# Editing a minibinder against a lipase domain

A phenylalanine on one of the target's helices sits at the heart of this site, facing a row of strands and flanked by leucines and isoleucines. The target is a lipase domain-containing protein from Heterotremata. The binder, a 69-residue minibinder, pairs its own strands with the target's and rests a helix near that phenylalanine. The structures are modelled rather than measured, so read every effect on binding as a prediction.

Target: MMDSSSSCTALLVAEPGSLVILVDYWDLVTISRPYMMANTRQIANTTAQFIDLLVEERGVRLSKIHVIGFSLGGRISGLVGDRVKSGTLGRITGLDASYPWLPPKTKDEFLDASDAALVVTLRTSTIGSYSPPGHIDFHANGGHIQPGCSTWYLPKTAEQVCSHYRAVWIMVEAVRHGNSAFPACRCDSRESFVHHSCTCETVNHFGLSPNTSAHGNFQFSTNAAPPYSQPLEHKK

Starting binder, the first lead: MKKLSKNKFFFIIGSIEDSDKIDFDVDNIIIILIGKYDKSFISKLKKKKKVEVFNFDSPSEIKKKFKKI

Modelled complex:
């Protein structure tokens, strides 16, 4: 589960005057597992209709809406973007977006680049590795296992869950500390990144203010414990 | 009704912890609960200052409850 209090506080400090909408659906995804696909559509339809009403009744601009979703919430965020009738959402951030037991039937049910004007993803575990690309795709430590989650006394499932939730804590740090927290190089693999085969001529930053013109896959490393951020190591 | 055309909105798609553990030290938070929730849980959330709470059990409820804002 997301730590809603930490995320809301960090966002409102970083973007004063913004509004934070917490969309909760615990009952629909924990108790009603056999109907989870229909429930994810209900959650997305309800959220999209609320957004359309904000546009219609309060003059809200879709370009100023940023939807952030973790795990299944990342998939739901894509469905919301697809269902907003008043136009295109400004931005979606998918935090280790996952489809654990409900494989999408079509590409329209995945979080993908068509779901908002800007779709940014962060990958931290194997649980989230099957999502199609957004516009800017960040891979923390290769995107499969996180440092500090792989210890001798933890079973593999705990390692995967620890790595999965790391996406939330990386996002909280990125919001709190700004663009300097998680600089990343354009690079198509972890191996190329750690062996310095990627030139790092194109740098992006995971967080609220990425370079929106620098699309593609971006790699970065983190510490094993908070603060997770570390600088890029390169000659400049 | 106040227009919000200049405001930035963040929608966080996820679950909320027990209402007794939620402590928001800031304004401008709206909670949308989708599905069936205990009335006591909703009441605890609504007693918190600085937070607006909406519960929608179906899409048809959205326009009715939205107008009450």
């Amino acid at each position: 589960m997301m730590d809603s209090s930490s995320s809301c506080t960090a966002l409102l400090v970083a973007e004063p005057g913004s509004l934070v909408i917490l969309v909760d659906y615990w009952d629909l995804v924990t108790i009603s597992r056999p109907y989870m696909m229909a429930n994810t559509r209900q959650i997305a339809n309800t959220t999209a209709q609320f957004i359309d009403l904000l546009v219609e009744e309060r003059g809200v601009r879709l370009s100023k809406i940023h939807v952030i979703g973790f795990s299944l919430g990342g998939r739901i965020s894509g469905l919301v973007g697809d269902r907003v009738k008043s136009g295109t959402l400004g931005r979606i951030t998918g935090l280790d977006a996952s489809y654990p037991w409900l494989p999408p039937k079509t590409k329209d049910e995945f979080l993908d680049a068509s779901d908002a004007a800007l779709v940014v993803t962060l990958r931290t575990s194997t649980i989230g590795s099957y999502s199609p690309p957004g516009h800017i795709d960040f891979h923390a430590n290769g995107g499969h296992i996180q440092p500090g989650c792989s210890t001798w006394y933890l079973p593999k499932t705990a390692e995967q869950v620890c790595s999965h939730y790391r996406a939330v804590w990386i996002m909280v740090e990125a919001v709190r500390h700004g663009n300097s927290a998680f600089p990343a190089c354009r690079c198509d693999s972890r191996e190329s990144f750690v062996h310095h085969s990627c030139t790092c001529e194109t740098v992006n930053h995971f967080g609220l203010s990425p370079n929106t013109s620098a699309h593609g896959n971006f790699q970065f490393s983190t510490n094993a414990a908070p603060p997770y951020s570390q600088p890029l190591e390169h000659k400049k | 009704m106040k227009k919000l055309s200049k405001n930035k909105f963040f929608f966080i798609i996820g679950s909320i912890e027990d209402s007794d553990k939620i402590d928001f030290d800031v304004d401008n938070i709206i909670i949308i609960l989708i599905g069936k929730y205990d009335k006591s849980f909703i009441s605890k959330l609504k007693k918190k200052k600085k937070v607006e709470v909406f519960n929608f059990d179906s899409p048809s409820e959205i326009k009715k409850k939205f107008k009450k804002i």

Edited positions always belong to the binder.

## Design 1: F11K/G14E

F11 fills a hydrophobic pocket lined by target I21, F50, L54 and V67, while G14 pairs with the target's V23 backbone. The design ranks far lower than the start and yields no reliable pose. Burying a lysine in that pocket is probably costly, though E14 may contribute.

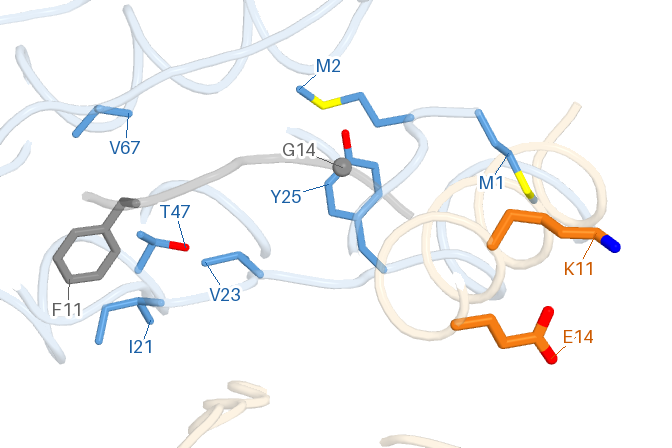
F11K/G14E overlaid on the earlier pose near target I21, V23 and V67, with old side chains gray, new ones orange and target residues blue. Only one of the repeated predictions is pictured each time, with dashes for its possible hydrogen bonds; a bond that most other predictions lack is treated as absent in the text.

## Design 2: F24V/I34D/I69Y

F24 touches target S5, C8 and L22; I34 lies against target V23, L28 and I43; I69 grazes target R58. Predicted binding is much worse. V24 contacts target L12 instead, and Y69 remains peripheral. D34 gains backbone hydrogen bonds but sits near target D24 and D27, suggesting charge repulsion.

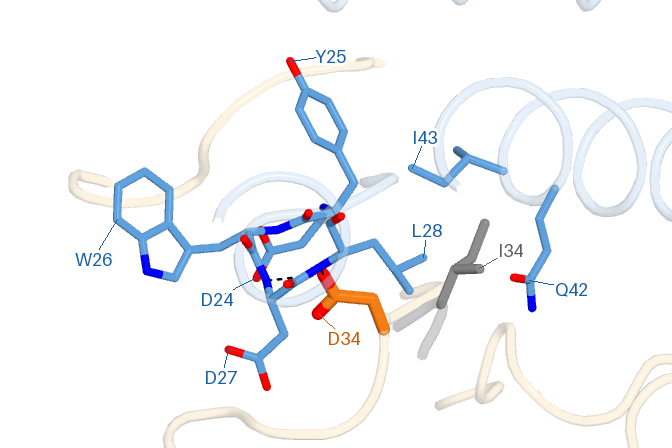
I34D beside target D24, W26, D27 and L28.

## Design 3: K2E/G14V/F56A

K2 brushes target R58, G14 offers only backbone, and F56 covers target T46 and F50. This combination falls far down the ranking. E2 gains a backbone bond to target R58 and V14 keeps its pairing, but A56 no longer reaches target F50. Losing that aromatic contact is one plausible cause.

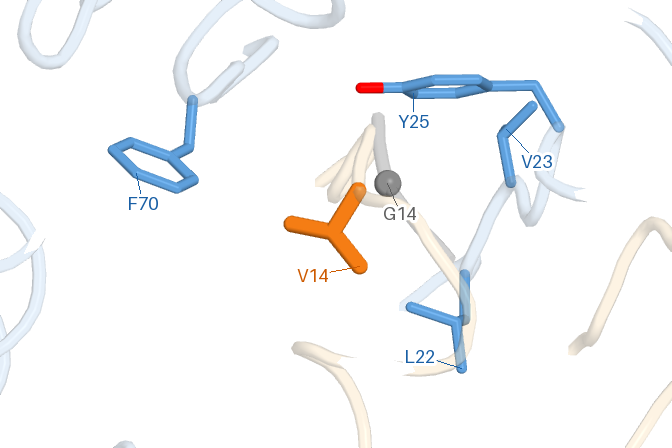
G14V near target V23, Y25 and F70.

## Design 4: I16Y/I62V

I16 contacts target D24, and I62 sits against the target helix around F50. The pair ranks higher and becomes the current lead. Y16 spreads across target M2, S4, L22 and D24, while V62 keeps the same partners. The ring's wider coverage likely helps, although neither edit is tested alone.

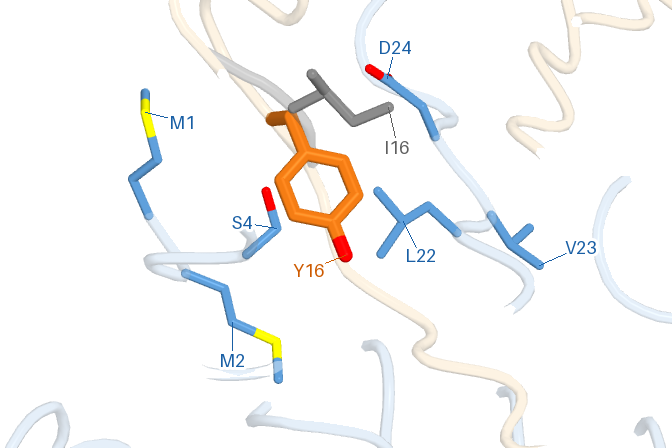
I16Y among target M2, S4, L22 and D24.

## Design 5: G14Y/S19I/I32L

G14 has no side chain, S19 hydrogen-bonds to target D24, and I32 meets target I21, V23 and F50. The result is predicted to bind better, so all three edits carry forward. Y14 reaches target M2 and F70, I19 leans on target D24, and L32 retains its neighbors. Filling space beside target F70 may explain the gain.

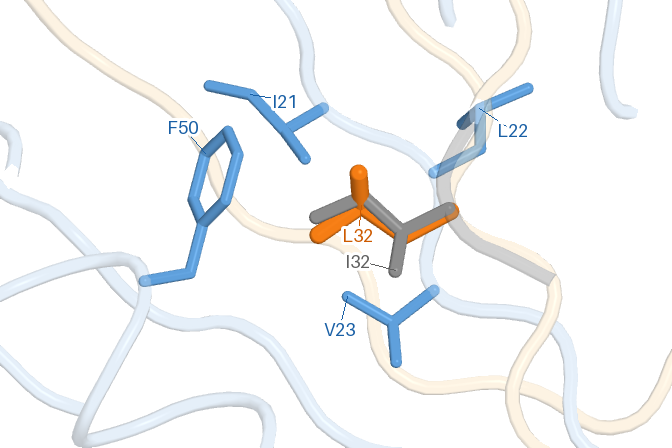
I32L next to target I21, V23 and F50.

## Design 6: F11E/I12V/K63E

F11 occupies its pocket, I12 touches target L11, V20 and L22, and K63 rests on target L53. The design ranks far below the current lead. E63 stays on target L53, but the first strand slips by one residue, with V12 taking F11's backbone partners. As with lysine, the pocket appears to reject a charge.

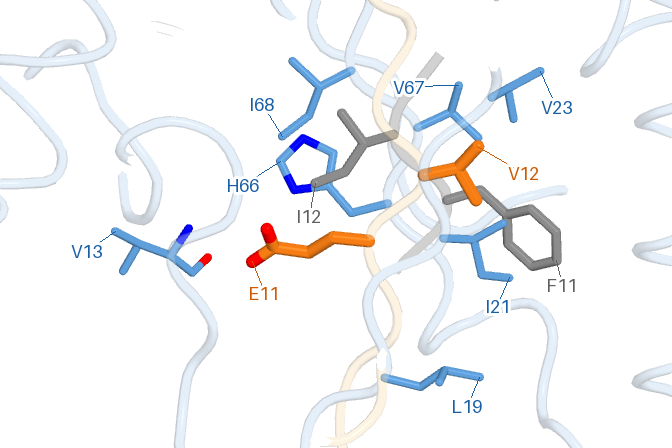
F11E/I12V near target L19, I21 and V67, with the old binder laid onto the new pose.

## Design 7: Y14F/D18K/L32I

Y14 contacts target M2 and F70, D18 has no stable partner, and L32 adjoins target F50. The ranking hardly moves, and the current lead stays. F14 touches target F70 and V168, K18 remains free, and I32 still meets target F50. The hydroxyl at 14 therefore looks dispensable.

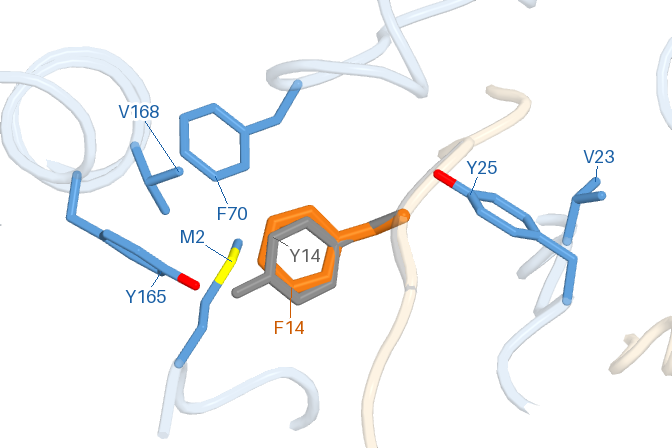
Y14F near target M2, F70 and V168.

## Design 8: L4V/F10M/I13R

L4 holds target R58, F10 lies across target E15, S18 and H66, and I13 nestles among target V23, V67 and I76. Binding is predicted to be much worse. In a different pose, V4 leaves target R58, M10 occupies roughly I13's old site, and R13 forms a salt bridge with target E15. Arginine probably cannot fit that nonpolar site, forcing the rearrangement.

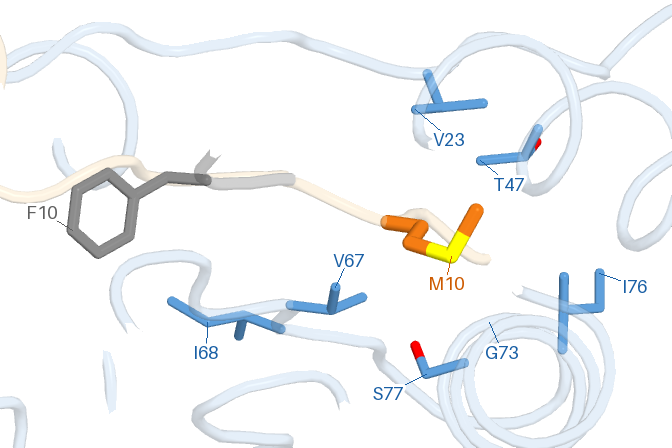
F10M near target V23, V67 and I76, with the old binder laid onto the new pose.

## Design 9: I12T/I30V/D57Y

I12 and I30 pair with opposite edges of the target strand around I21, and D57's backbone bonds to target Q42. Together the edits rank far lower. The binder docks differently: T12 pairs with target D24, V30 with target L19 and I21, and Y57 has no lasting contact. The contacts do not reveal which edit is responsible.

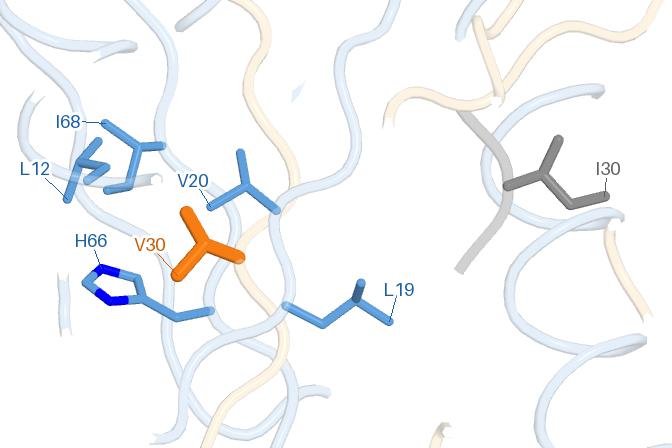
I30V near target L19, H66 and I68, with the old binder laid onto the new pose.

## Design 10: L4V/Y14N/L33N

L4 grips target R58, Y14 covers target M2 and F70, and L33 touches target D24. Here the predicted binding is far worse. V4 and N33 only skim the surface, and N14 keeps just its backbone pairing. Packing thins at every edited position, so the cost may be shared.

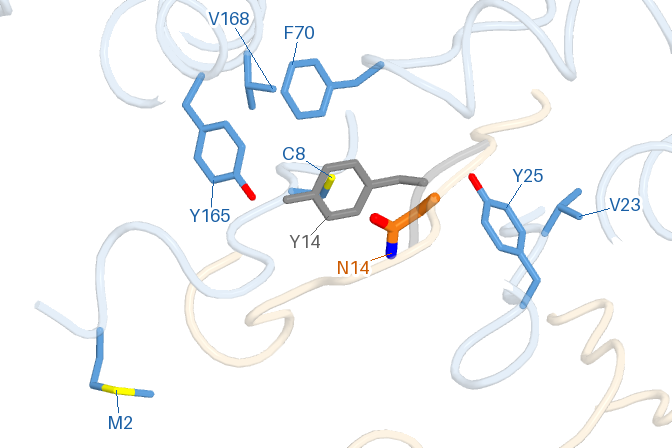
Y14N near target M2, V23 and F70.

## Design 11: F9H/I22Q/F66E

F9 contacts target L19, I21 and V60; I22 touches target S5; F66 spans target F50, L53, L54 and E57. The design ranks much lower. The pose shifts, H9 loses that packing, and Q22 only grazes target C8. E66 abandons target F50 and approaches target E57, so lost hydrophobic contact and repulsion are both plausible.

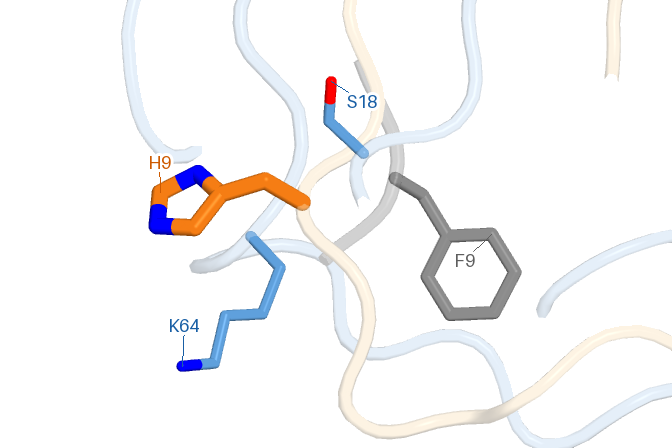
F9H near target S18 and K64, with the old binder laid onto the new pose.

## Design 12: K3R/E17D

K3 brushes target R58, and E17 rests on target W26. This pair ranks about level with the current lead and is not kept. R3 stays marginal, and the shorter D17 scarcely reaches target W26. Both edits preserve charge at what seem to be minor contacts.

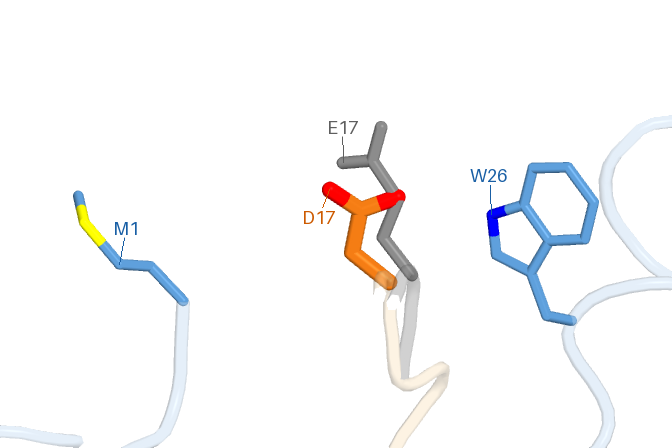
E17D beside target M1 and W26.

## Design 13: S15I/L32I

S15 sits against target Y25, and L32 against target I21, V23 and F50. The model predicts worse binding. I32 keeps those partners, but the pose shifts and I15 ends up by target L19 and V60. Since L32I is tolerated in design 7, suspicion falls on the bulkier residue at 15.

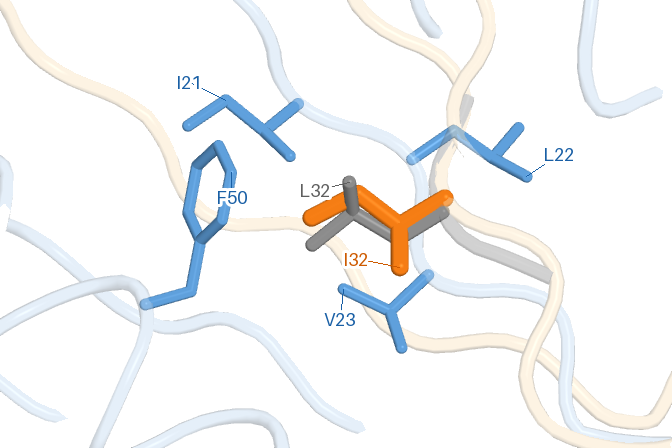
L32I beside target I21, V23 and F50.

## Design 14: I29G/F66L

I29 touches target C8 and L22, while F66 covers the target helix from F50 onward. The design ranks lower. G29 loses its packing, and L66 keeps target F50, L53 and L54 but not E57. Reduced coverage may matter, as may glycine's flexibility within a strand.

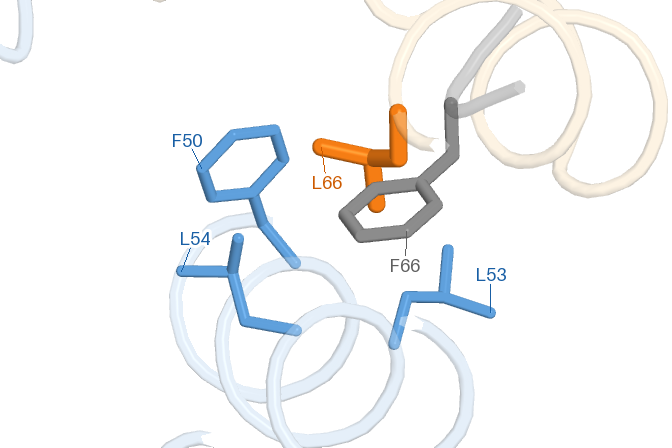
F66L against target F50, L53 and L54, with the old binder laid onto the new pose.

## Design 15: N7Y/F10Y/F41K

N7 bonds to the backbone of target P16 and G17, F10 lies beside target E15, and F41 makes no steady contact. These edits rank higher and enter the current lead. Y7 settles on target L19, Y10 hydrogen-bonds to target E15, and K41 stays clear of the interface. The added hydroxyl seems suited to this partly polar patch, though its effect is not isolated.

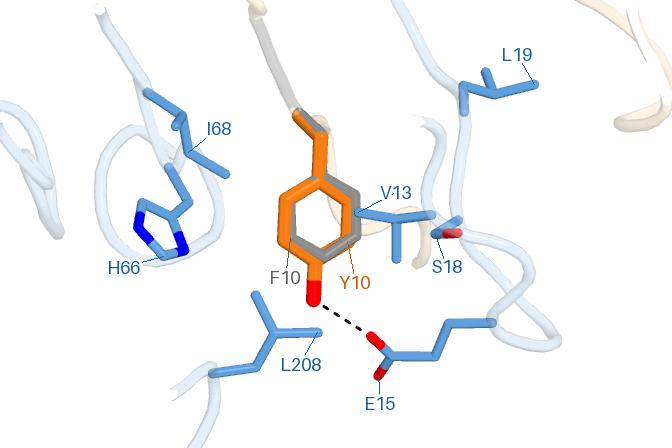
F10Y among target V13, E15, H66 and L208.

## Design 16: F9L/I12E

F9 touches target L19, I21, L54, V60 and I65, and I12 touches target L11 and L22. Predicted binding is essentially unchanged, so the current lead stands. L9 retains target L19, I21 and V60. E12 keeps its packing and hydrogen-bonds to target S7, which may be why this position accepts a charge.

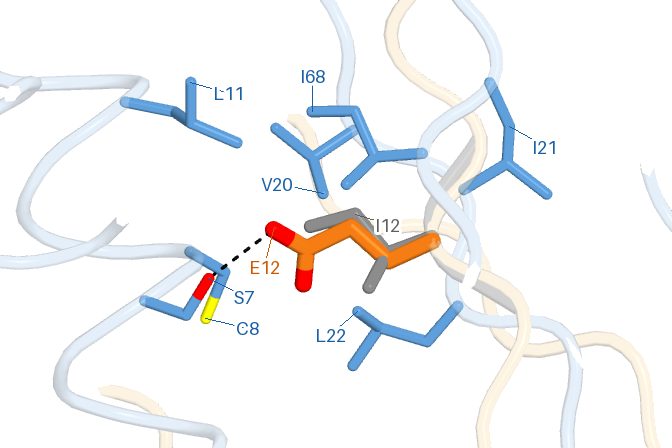
I12E near target S7, L11 and L22.

## What the predictions favor

Design 15 is the best overall. It carries N7Y/F10Y/G14Y/I16Y/S19I/I32L/F41K/I62V and ranks far higher than the start, with a confidently predicted interface.

Final binder: MKKLSKYKFYFIIYSYEDIDKIDFDVDNIIILLIGKYDKSKISKLKKKKKVEVFNFDSPSEVKKKFKKI

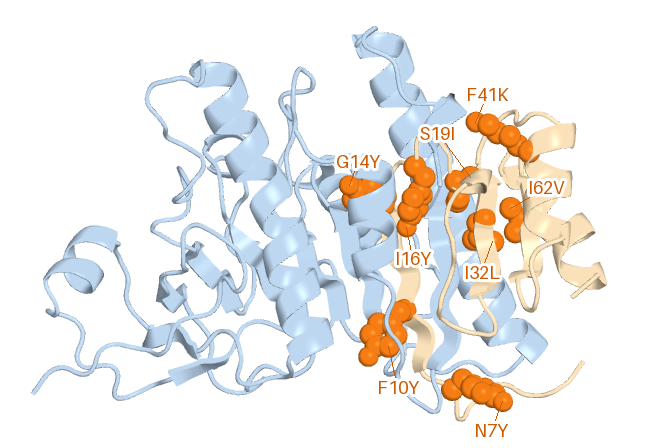
The final complex, with the target pale blue, the binder pale orange and side chains that differ from the start as orange spheres.

The predictions favor preserving the backbone pairing through which binder residues 8–14 and 30–34 flank the target's L19–D24 stretch. Hydrophobic side chains carry the core: binder F11 in the pocket by target F50, I13 by target I76, and L32, I34, F56 and F66 nearby. Around it, they favor aromatic rings at binder positions 14 and 16, and tyrosine at 10 beside target E15. Leucine appears acceptable at 9, isoleucine at 32 and glutamate at 12.

They disfavor charges at binder positions 11 and 13, acids at 34 and 66 near the target's own acids, isoleucine at 15, and trimming the side chains at 4, 29, 56 or 66. Because every design combines edits, each single-position preference remains an inference.